# Fitting a Nanobody to a Greasy Patch Ringed by Acids

The target is YigI, a medium/long-chain acyl-CoA thioesterase from Halodesulfovibrio; the chain used here may be one domain of it. The site poses a mixed chemical problem. Oily side chains sit close to several acids, and an exposed strand offers backbone groups that want hydrogen-bonding partners. A binder must cover the greasy part without stranding the polar groups around it.

Target: MKDIHHELIDFIESGSPFHRFLNIQVIDAKPGFIKLRLPYKEQFGGNMERGILHGGISSMFVDIVAASTLWTHLGPEDKTATIDLRVDYQRPAMLEDLIGEGEVRMLGNSIANVHVRLYSASTPDTVQAEGRAVFHIKRKK

Starting nanobody: EVQLVESGGGLVQAGESLRLSCAASGSTLSDVPAGWYRQPPGKQREGVAAILISGSTQYAESVKGRFAISKANAKNTVYLQMNSLRPEDTAVYYCKVNKGGNRYWGQGTQVTVSS

Here is the predicted structure of the unmutated complex.
């Protein structure tokens, strides 16, 4: 298994205007695995009376974590497209930083399957949501 | 805001070692990933090494086994130990920190490796 591309972390954190807006932080990364932090912003609130994030934040973050996980296996000239994204919400995400961990479950030449679990930073043992993403990969020779 | 100052560059002969330092102010390096980049003469800036918040490190293939990145949190400083230097390592070396979705760069330090 190849090592991660040495500029991948910078690409994830600063290569996308959306990721810069979100202040995405890479906590750890290795082939087939990534751990990201989404720092809390007041604009992410959903039900402020119950103190929980908007559910769309969780699904958006699953997508980011899953794609970033796949990129631990890819080079800068490879291309991907999301084929399927499913999110299983299990508990409310609290108004705090959200942590996402991604793991590649299947990696073929053209197709990959990535699993994601989300949890609030203060309660790492309580899974808030799980995700599954399927990607098409077009590799540059 | 975040300010980075590189030091430790210079002129050395092939096979020798140098240690670059990057002192940070305006941010605590323990909370952010940091890295070293270099710009060879007439070429684009390229990544050399990175150290993650977890402490994990990553290297460009051309420097693996010869260069080592580290942090000293007590000194808020990132280091690049460069061993077995080659003429191809000649470049301006830059420290970089990512914070708040922004990249922060130092002014650079020149490393010249003569044959």
């Amino acid at each position: 298994m190849k090592d991660i591309h040495h500029e991948l972390i910078d690409f994830i954190e600063s290569g996308s205007p959306f990721h810069r807006f979100l202040n995405i932080q890479v906590i750890d990364a290795k082939p087939g695995f990534i751990k990201l932090r989404l720092p809390y912003k007041e604009q992410f609130g959903g039900n402020m009376e119950r103190g929980i994030l908007h559910g769309g934040i969780s699904s958006m973050f699953v997508d980011i974590v899953a794609a970033s996980t796949l990129w631990t296996h890819l080079g800068p000239e490879d291309k991907t497209a999301t084929i399927d994204l499913r999110v299983d919400y299990q508990r409310p995400a609290m108004l705090e930083d959200l942590i996402g961990e991604g793991e590649v479950r299947m990696l073929g030449n053209s197709i990959a399957n990535v699993h994601v679990r989300l949890y609030s930073a203060s309660t790492p043992d309580t899974v808030q949501a799980e995700g599954r993403a399927v990607f098409h990969i077009k590799r540059k020779k | 805001e975040v300010q980075l100052v590189e030091s430790g560059g210079g002129l050395v002969q092939a096979g020798e070692s140098l240690r670059l330092s990057c002192a940070a102010s305006g941010s605590t390096l323990s909370d952010v990933p940091a890295g070293w980049y270099r710009q060879p003469p007439g070429k684009q800036r390229e990544g050399v090494a990175a150290i993650l918040i977890s402490g994990s490190t990553q290297y460009a293939e051309s420097v693996k086994g010869r260069f080592a990145i580290s942090k000293a949190n007590a000194k808020n400083t990132v280091y690049l130990q460069m061993n077995s230097l080659r003429p191809e390592d000649t470049a301006v070396y830059y420290c970089k920190v990512n914070k708040g979705g922004n990249r922060y760069w130092g002014q650079g330090t020149q490393v010249t490796v003569s044959s």

Residues are numbered sequentially along each chain. On the target, Ile4, Ile9 and Ile27 supply much of the greasy surface, while Asp3, Glu7, Asp10, Glu13 and Asp28 supply negative charge. Arg20 and Arg37 add positive charge at the site.

The starting nanobody meets this surface with three regions. In CDR2, Leu52 and Ile53 cover target isoleucines, Ser54 and Ser56 hydrogen-bond around Ile27 and Asp28, and Gln58 lies over Ile4 and His6. In CDR3, Lys96 and Arg103 form salt bridges with Asp10, Asn98 hydrogen-bonds to Glu13, and the backbone of Gly101 bonds to Asn23. From the framework, the backbone of Gly47 bonds to His6 and Glu7.

Structures and outcomes alike are computed: each verdict on binding is a prediction drawn from a modelled interface, not a measurement. Each design below is compared with the parent, the best design so far. It helps to guess the outcome once the change and the old contacts are known.

## Proline 33 to alanine

Position 33 is in CDR1, where the binder's proline rests against the target's Ile9. Alanine is smaller and keeps only a stub of nonpolar side chain.

The modelled interaction gets stronger, and Ala33 is carried into the parent. The new residue makes only slight contact with Ile9 and Glu13, so added contact does not explain the gain. Perhaps the smaller side chain relieves some crowding.

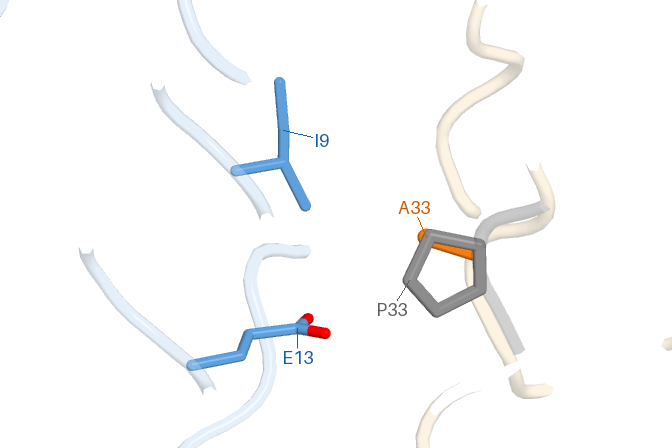
Proline 33 to alanine beside target residues Ile9 and Glu13, with the old side chain gray, the new one orange and the target blue. Each close-up shows one of several predicted models, with close polar atoms joined by dashes; the text counts only contacts that most of the models share.

## Threonine 28 to asparagine with glycine 100 to asparagine

This design makes two changes. Thr28, in CDR1, has no steady contact with the target. Gly100, in CDR3, just grazes Asn23. Both become asparagine, which is polar and uncharged.

The modelled interaction gets stronger again, and both asparagines join the parent. Asn28 still has no steady contact, while Asn100 lightly touches Arg20 and Asn23. Elsewhere, the binder's Leu52 now also reaches Ile27. These contacts are too modest to account clearly for the gain, and the two changes cannot be credited separately.

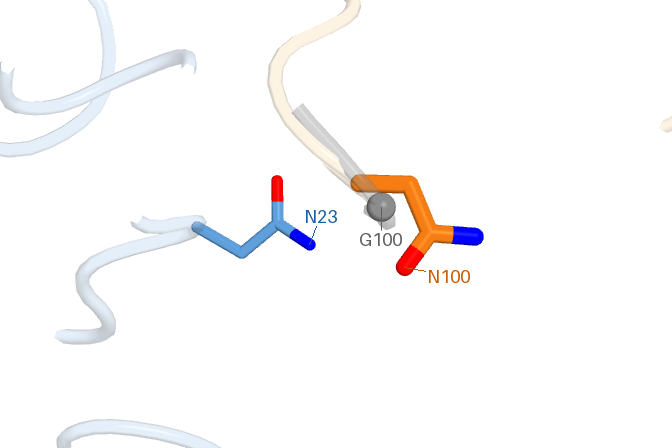
Glycine 100 to asparagine, close to target residue Asn23.

## Isoleucine 53 to phenylalanine

Ile53 lies in CDR2 and sets its nonpolar side chain against the target's Ile27. Phenylalanine is also nonpolar, but it is larger, flat and aromatic.

The modelled interaction gets much weaker, and the parent stays as it was. The model does not place Phe53 reliably, so there are no dependable new contacts to read. A likely reason is size: the ring may be too bulky for the space that isoleucine fills.

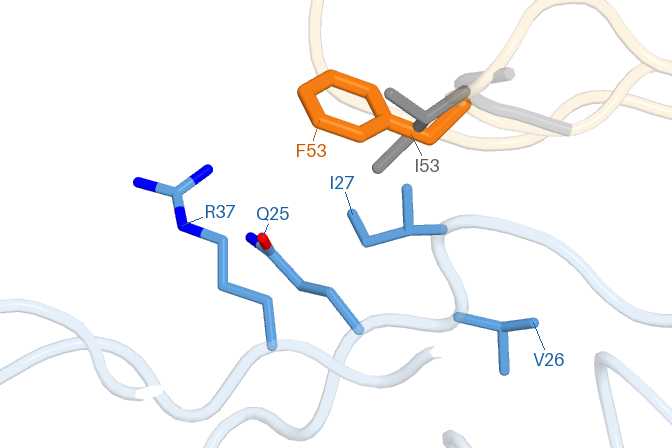
Isoleucine 53 to phenylalanine, with target residues Gln25, Val26, Ile27 and Arg37.

## Serine 54 to isoleucine

Ser54, next along CDR2, is richly bonded. Its backbone pairs with the backbone of Ile27, and its side chain hydrogen-bonds both to that backbone and to Asp28. Isoleucine replaces this small polar side chain with a larger, greasy one.

The result is a much weaker modelled interaction, so Ser54 stays in the parent. Ile54 does lie against Ile27 and Asp28, but the hydrogen bonds are gone. Ser56 also loses its bond to Asp28, and Asn98 its bond to Ser14, though Arg103 gains one to Ser14. The likely reason is polarity: isoleucine's side chain cannot hydrogen-bond.

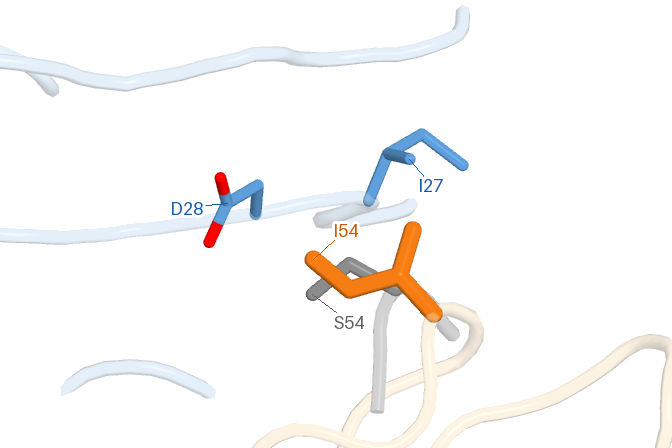
Serine 54 to isoleucine, facing target residues Ile27 and Asp28.

## Glutamine 58 to histidine

Gln58 sits near the end of CDR2, resting on the target's Ile4 and His6. Histidine is also polar, but carries an aromatic ring.

Here the modelled interaction gets stronger, and His58 enters the parent. It keeps the contacts with Ile4 and His6, and its side chain adds hydrogen bonds to Asp3 and to the backbone of Ala29. The ring probably suits this mixed spot because it can lie against a greasy neighbour and still hydrogen-bond.

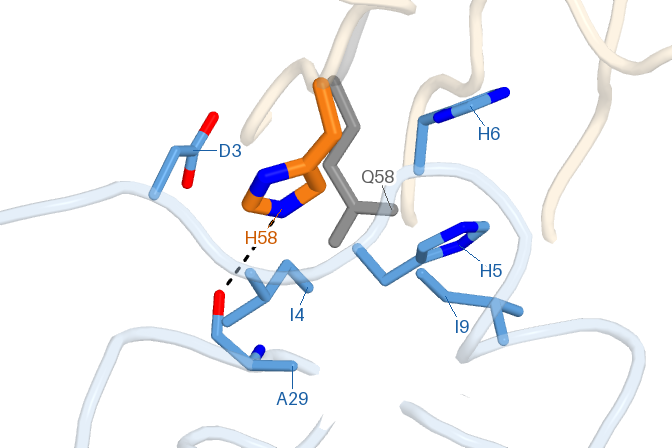
Glutamine 58 to histidine, among target residues Asp3, Ile4, His5, His6, Ile9 and Ala29.

## Serine 54 to tyrosine with arginine 103 to glutamate

Two changes are made together. Ser54 holds its hydrogen bonds to Ile27 and Asp28, and Arg103, in CDR3, forms a salt bridge with Asp10 while touching Ser14. Tyrosine brings a large aromatic ring to the first position; glutamate reverses the charge at the second.

The modelled interaction becomes much weaker, and the parent is kept. Neither new side chain is placed reliably. Glutamate would plausibly be repelled by the acidic Asp10, but the pair does not show which change does the harm.

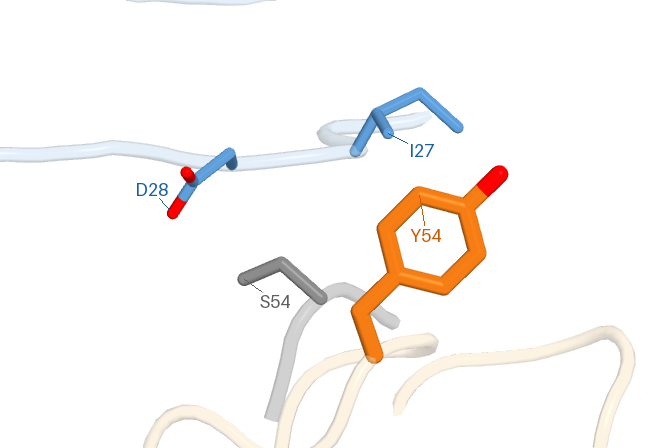
Serine 54 to tyrosine, near target residues Ile27 and Asp28.

## Isoleucine 53 to tryptophan

Position 53 is changed again, from the isoleucine that covers Ile27 to tryptophan, the largest of the natural side chains.

The modelled interaction gets much weaker; the parent does not change. Trp53 still covers Ile27 and also reaches Arg37, yet contacts are lost elsewhere: the backbone bond from Gly47 to Glu7, the bond from His58 to Asp3, and Ala60's contact with His6. As with phenylalanine, excess bulk is the likely problem, here perhaps pushing neighbouring parts out of register.

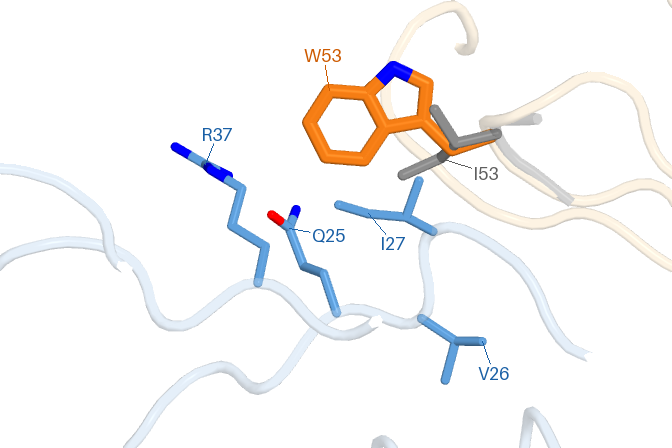
Isoleucine 53 to tryptophan, with target residues Gln25, Val26, Ile27 and Arg37.

## Asparagine 98 to aspartate

In the parent, CDR3's Asn98 hydrogen-bonds to Asp10, Glu13 and Ser14 and lies against Glu13. Aspartate is almost the same size but carries a negative charge.

This small swap leaves the modelled interaction much weaker, so Asn98 remains. Asp98 keeps a hydrogen bond to Ser14 but now sits near two like charges, Asp10 and Glu13. Lys96 also loses its close packing against Asp10. Repulsion between negative charges is the likely cause.

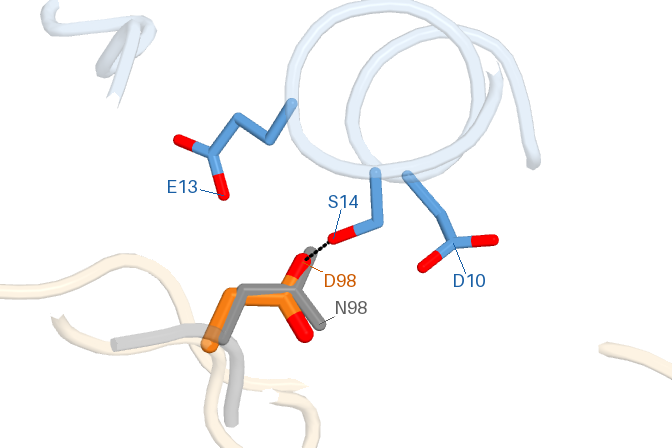
Asparagine 98 to aspartate, facing target residues Asp10, Glu13 and Ser14.

## Glycine 101 to proline

Gly101, in CDR3, has no side chain, and its backbone hydrogen-bonds to Asn23. Proline adds a rigid ring.

The modelled interaction gets much weaker, and the parent stands. Pro101 only brushes Asn23, and the whole binding pose shifts. Gly47 loses its backbone bonds to His6 and Glu7, and Asp31 exchanges a backbone bond to Gln25 for a salt bridge with Arg37. The added bulk probably does not fit where glycine sat.

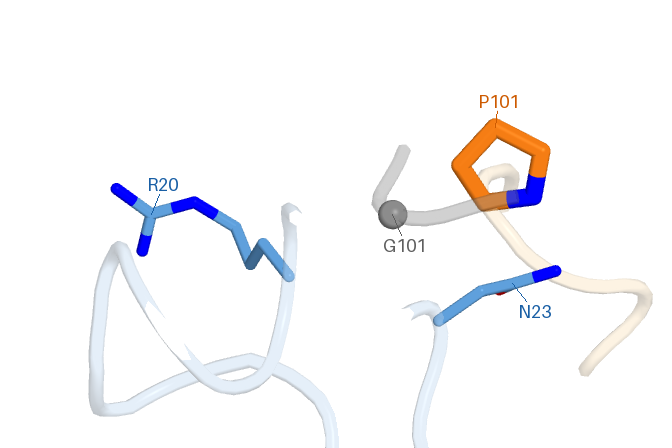
Glycine 101 to proline, beside target residues Arg20 and Asn23.

## Serine 54 to tyrosine with arginine 103 to asparagine

Tyrosine again replaces Ser54, with its bonds to Ile27 and Asp28. This time Arg103, which holds the salt bridge to Asp10, becomes asparagine, which is polar but neutral.

Once more the modelled interaction is much weaker, and the parent is retained. Neither new side chain has a dependable position. Asparagine cannot replace the salt bridge, but the share of each change remains unknown.

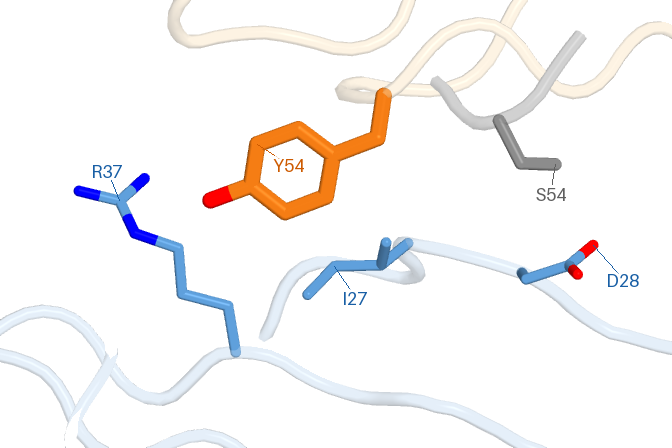
Serine 54 to tyrosine, with target residues Ile27, Asp28 and Arg37.

## Lysine 96 to asparagine with glycine 101 to tryptophan

Lys96 lies against Asp10 and forms a salt bridge with it; Gly101 bonds to Asn23 through its backbone. The two changes remove the positive charge at 96 and put a very large side chain at 101.

The modelled interaction gets much weaker, leaving the parent as before. Neither residue is placed with confidence. Lost charge and added bulk could both contribute, and this design cannot separate them.

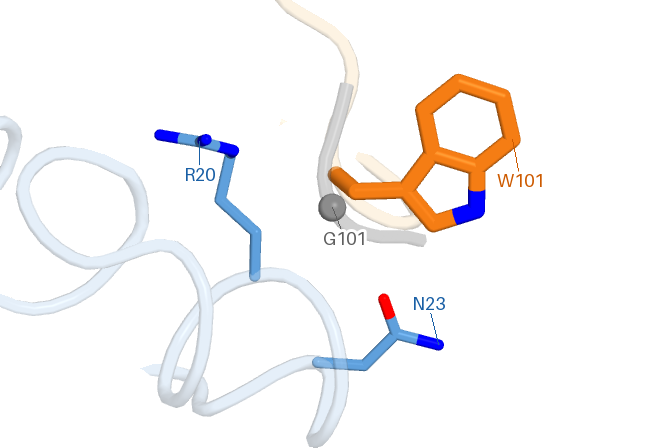
Glycine 101 to tryptophan, near target residues Arg20 and Asn23.

## Tyrosine 59 to phenylalanine

Tyr59, in CDR2, is at the margin of the interface, lightly touching Asp3 and His6. Phenylalanine keeps the ring and drops the hydroxyl.

The modelled interaction is essentially unchanged, and the parent keeps Tyr59. Phe59 still grazes His6 but no longer touches Asp3. The hydroxyl apparently contributes little here.

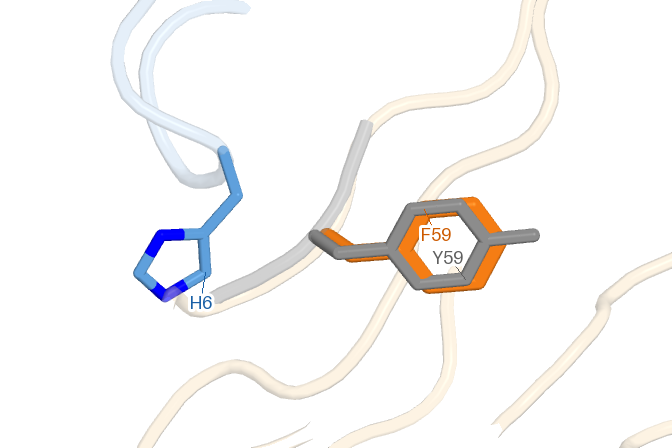
Tyrosine 59 to phenylalanine, close to target residue His6.

## Aspartate 31 to valine with glycine 101 to arginine

In the parent, Asp31 of CDR1 makes a backbone hydrogen bond to Gln25, and Gly101 makes one to Asn23. Valine is nonpolar; arginine is long and positively charged.

The modelled interaction gets much weaker, and neither change is kept. Val31 merely grazes Gln25, and Arg101 lightly touches Arg20, Phe21 and Asn23. His58 loses its bond to Asp3, and Asn98 its packing against Glu13. Placing Arg101 near the positive Arg20 may be unfavourable, though the two changes are not separated.

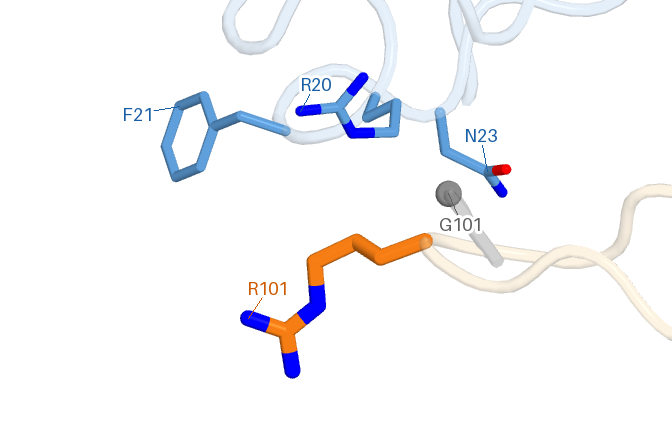
Glycine 101 to arginine, among target residues Arg20, Phe21 and Asn23.

## Arginine 103 to leucine

Now Arg103 changes alone. Leucine gives up the charge that pairs with Asp10 but can still lie against Ser14.

The modelled interaction stays about the same, so the parent keeps arginine. Leu103 does touch Ser14. The salt bridge is gone, as are Asn98's bond to Ser14 and Gly101's backbone bond to Asn23. In exchange, the binder's Tyr37 lies against Glu7 and hydrogen-bonds to Asp10, which may offset the losses.

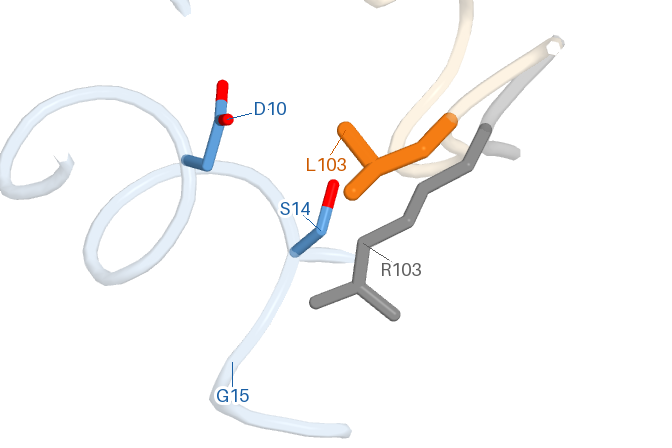
Arginine 103 to leucine, with target residues Asp10, Ser14 and Gly15.

## Leucine 52 to isoleucine with glycine 101 to alanine

Both changes look mild. Leu52, in CDR2, covers Ile9 and Asp28; isoleucine is equally greasy but differently branched. Alanine adds just a methyl group to Gly101, whose backbone bonds to Asn23.

Even so, the modelled interaction gets much weaker, and the parent stays. Ile52 covers Ile9, Asp28 and Ala29, and Ala101 keeps the backbone bond. The losses lie elsewhere: His58's bond to the Ala29 backbone, and Asn98's bond to Ser14 and packing against Glu13. Arg103 also comes near the like-charged Arg20. Which change sets this off is unclear.

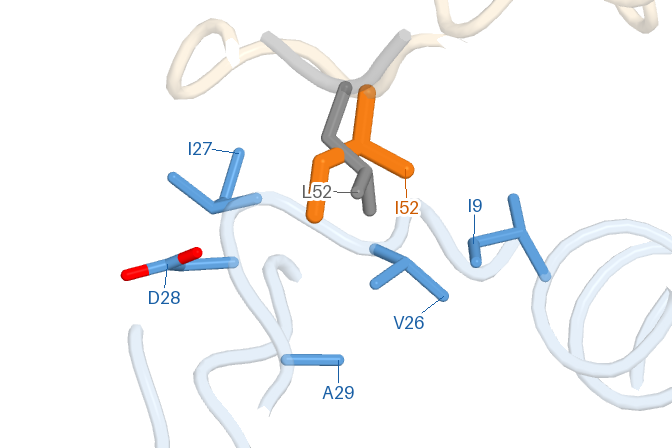
Leucine 52 to isoleucine, with target residues Ile9, Val26, Ile27, Asp28 and Ala29.

## Leucine 52 to tyrosine

Leu52, covering Ile9 and Asp28, is changed on its own to tyrosine, which is larger, aromatic and partly polar.

The modelled interaction gets weaker, and leucine remains in the parent. Yet Tyr52 touches more of the target: Ile4, Ile9, Val26, Ile27, Asp28 and Ala29. Ile53 also gains a backbone bond to Ile27, while Lys96 loses its packing against Asp10. More contact is evidently not enough; the larger side chain may disturb the fit around it.

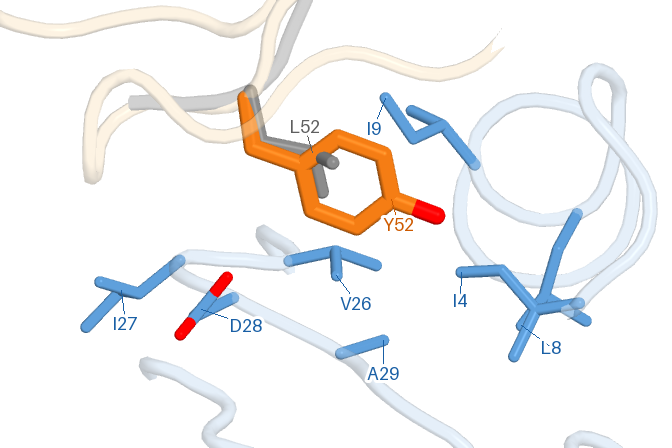
Leucine 52 to tyrosine, among target residues Ile4, Leu8, Ile9, Val26, Ile27, Asp28 and Ala29.

## Aspartate 31 to tyrosine with isoleucine 53 to proline

Asp31 has its backbone bond to Gln25, and Ile53 its nonpolar contact with Ile27. Tyrosine enlarges the first side chain; proline gives the second a compact, nonpolar ring.

The modelled interaction is about the same, so the parent is not replaced. Tyr31 lightly touches Gln25, Ile27 and Arg37, and Pro53 still covers Ile27. Keeping a compact nonpolar group at 53 may explain the tolerance, although one change could be masking the other.

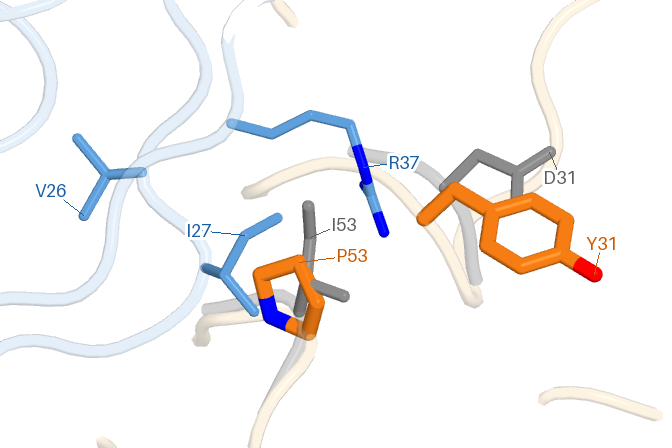
Isoleucine 53 to proline and aspartate 31 to tyrosine, near target residues Val26, Ile27 and Arg37.

## Serine 54 to threonine

Threonine keeps serine's hydroxyl and adds one methyl group. The old Ser54 bonds to the Ile27 backbone through both its own backbone and its side chain, and to Asp28 through its side chain.

The modelled interaction gets weaker, and serine stays. Thr54 keeps the hydrogen bond to Asp28 and touches Ile27, but both bonds to the Ile27 backbone are lost. The extra bulk, small as it is, probably disturbs that close pairing.

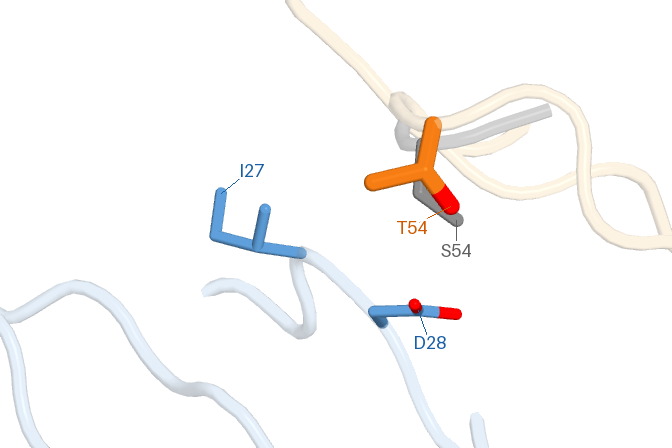
Serine 54 to threonine, facing target residues Ile27 and Asp28.

## The best design

The best design is the parent that carries Asn28, Ala33, His58 and Asn100. Its modelled interaction is much stronger than that of the starting nanobody, and its interface is predicted with confidence.

Final nanobody: EVQLVESGGGLVQAGESLRLSCAASGSNLSDVAAGWYRQPPGKQREGVAAILISGSTHYAESVKGRFAISKANAKNTVYLQMNSLRPEDTAVYYCKVNKNGNRYWGQGTQVTVSS

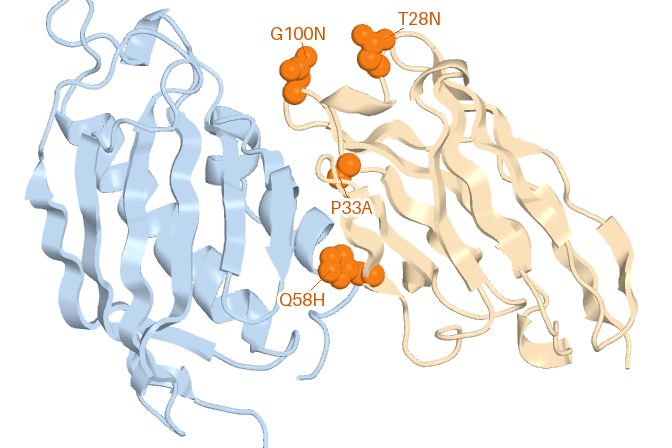
The whole final complex, with the target pale blue, the binder pale orange and the side chains that differ from the start shown as orange spheres.

## What this target wants from a binder

The predictions favor a CDR2 that fits tightly along the Ile27–Asp28 strand. Position 54 wants a small polar side chain: serine bonds to both residues, and even threonine is predicted to be weaker. Position 53 wants something compact and nonpolar; phenylalanine and tryptophan are each much weaker, while proline is tolerated alongside a change at 31. Leucine suits position 52 better than tyrosine, and isoleucine there is untested alone. At 58, histidine is favored for joining contact with Ile4 and His6 to hydrogen bonds with Asp3 and Ala29.

In CDR3, position 98 wants a neutral hydrogen-bonding side chain such as asparagine, because an added negative charge faces Asp10 and Glu13. Glycine is the safest choice at 101: proline alone is much weaker, and every other replacement fails in company with a second change. Lys96 makes a sensible partner for Asp10, but its own importance is not isolated. Arg103 also pairs with Asp10, yet leucine does about as well in the model, so that salt bridge does not look essential.

In CDR1, alanine is favored over proline at 33. The asparagines at 28 and 100 help as a pair, for reasons the contacts leave open.

Above all, the predictions warn against bulk in the tight spots and negative charge beside the acids. They also caution against judging a change by how much surface it touches: several side chains here gain contacts while the predicted interface as a whole weakens.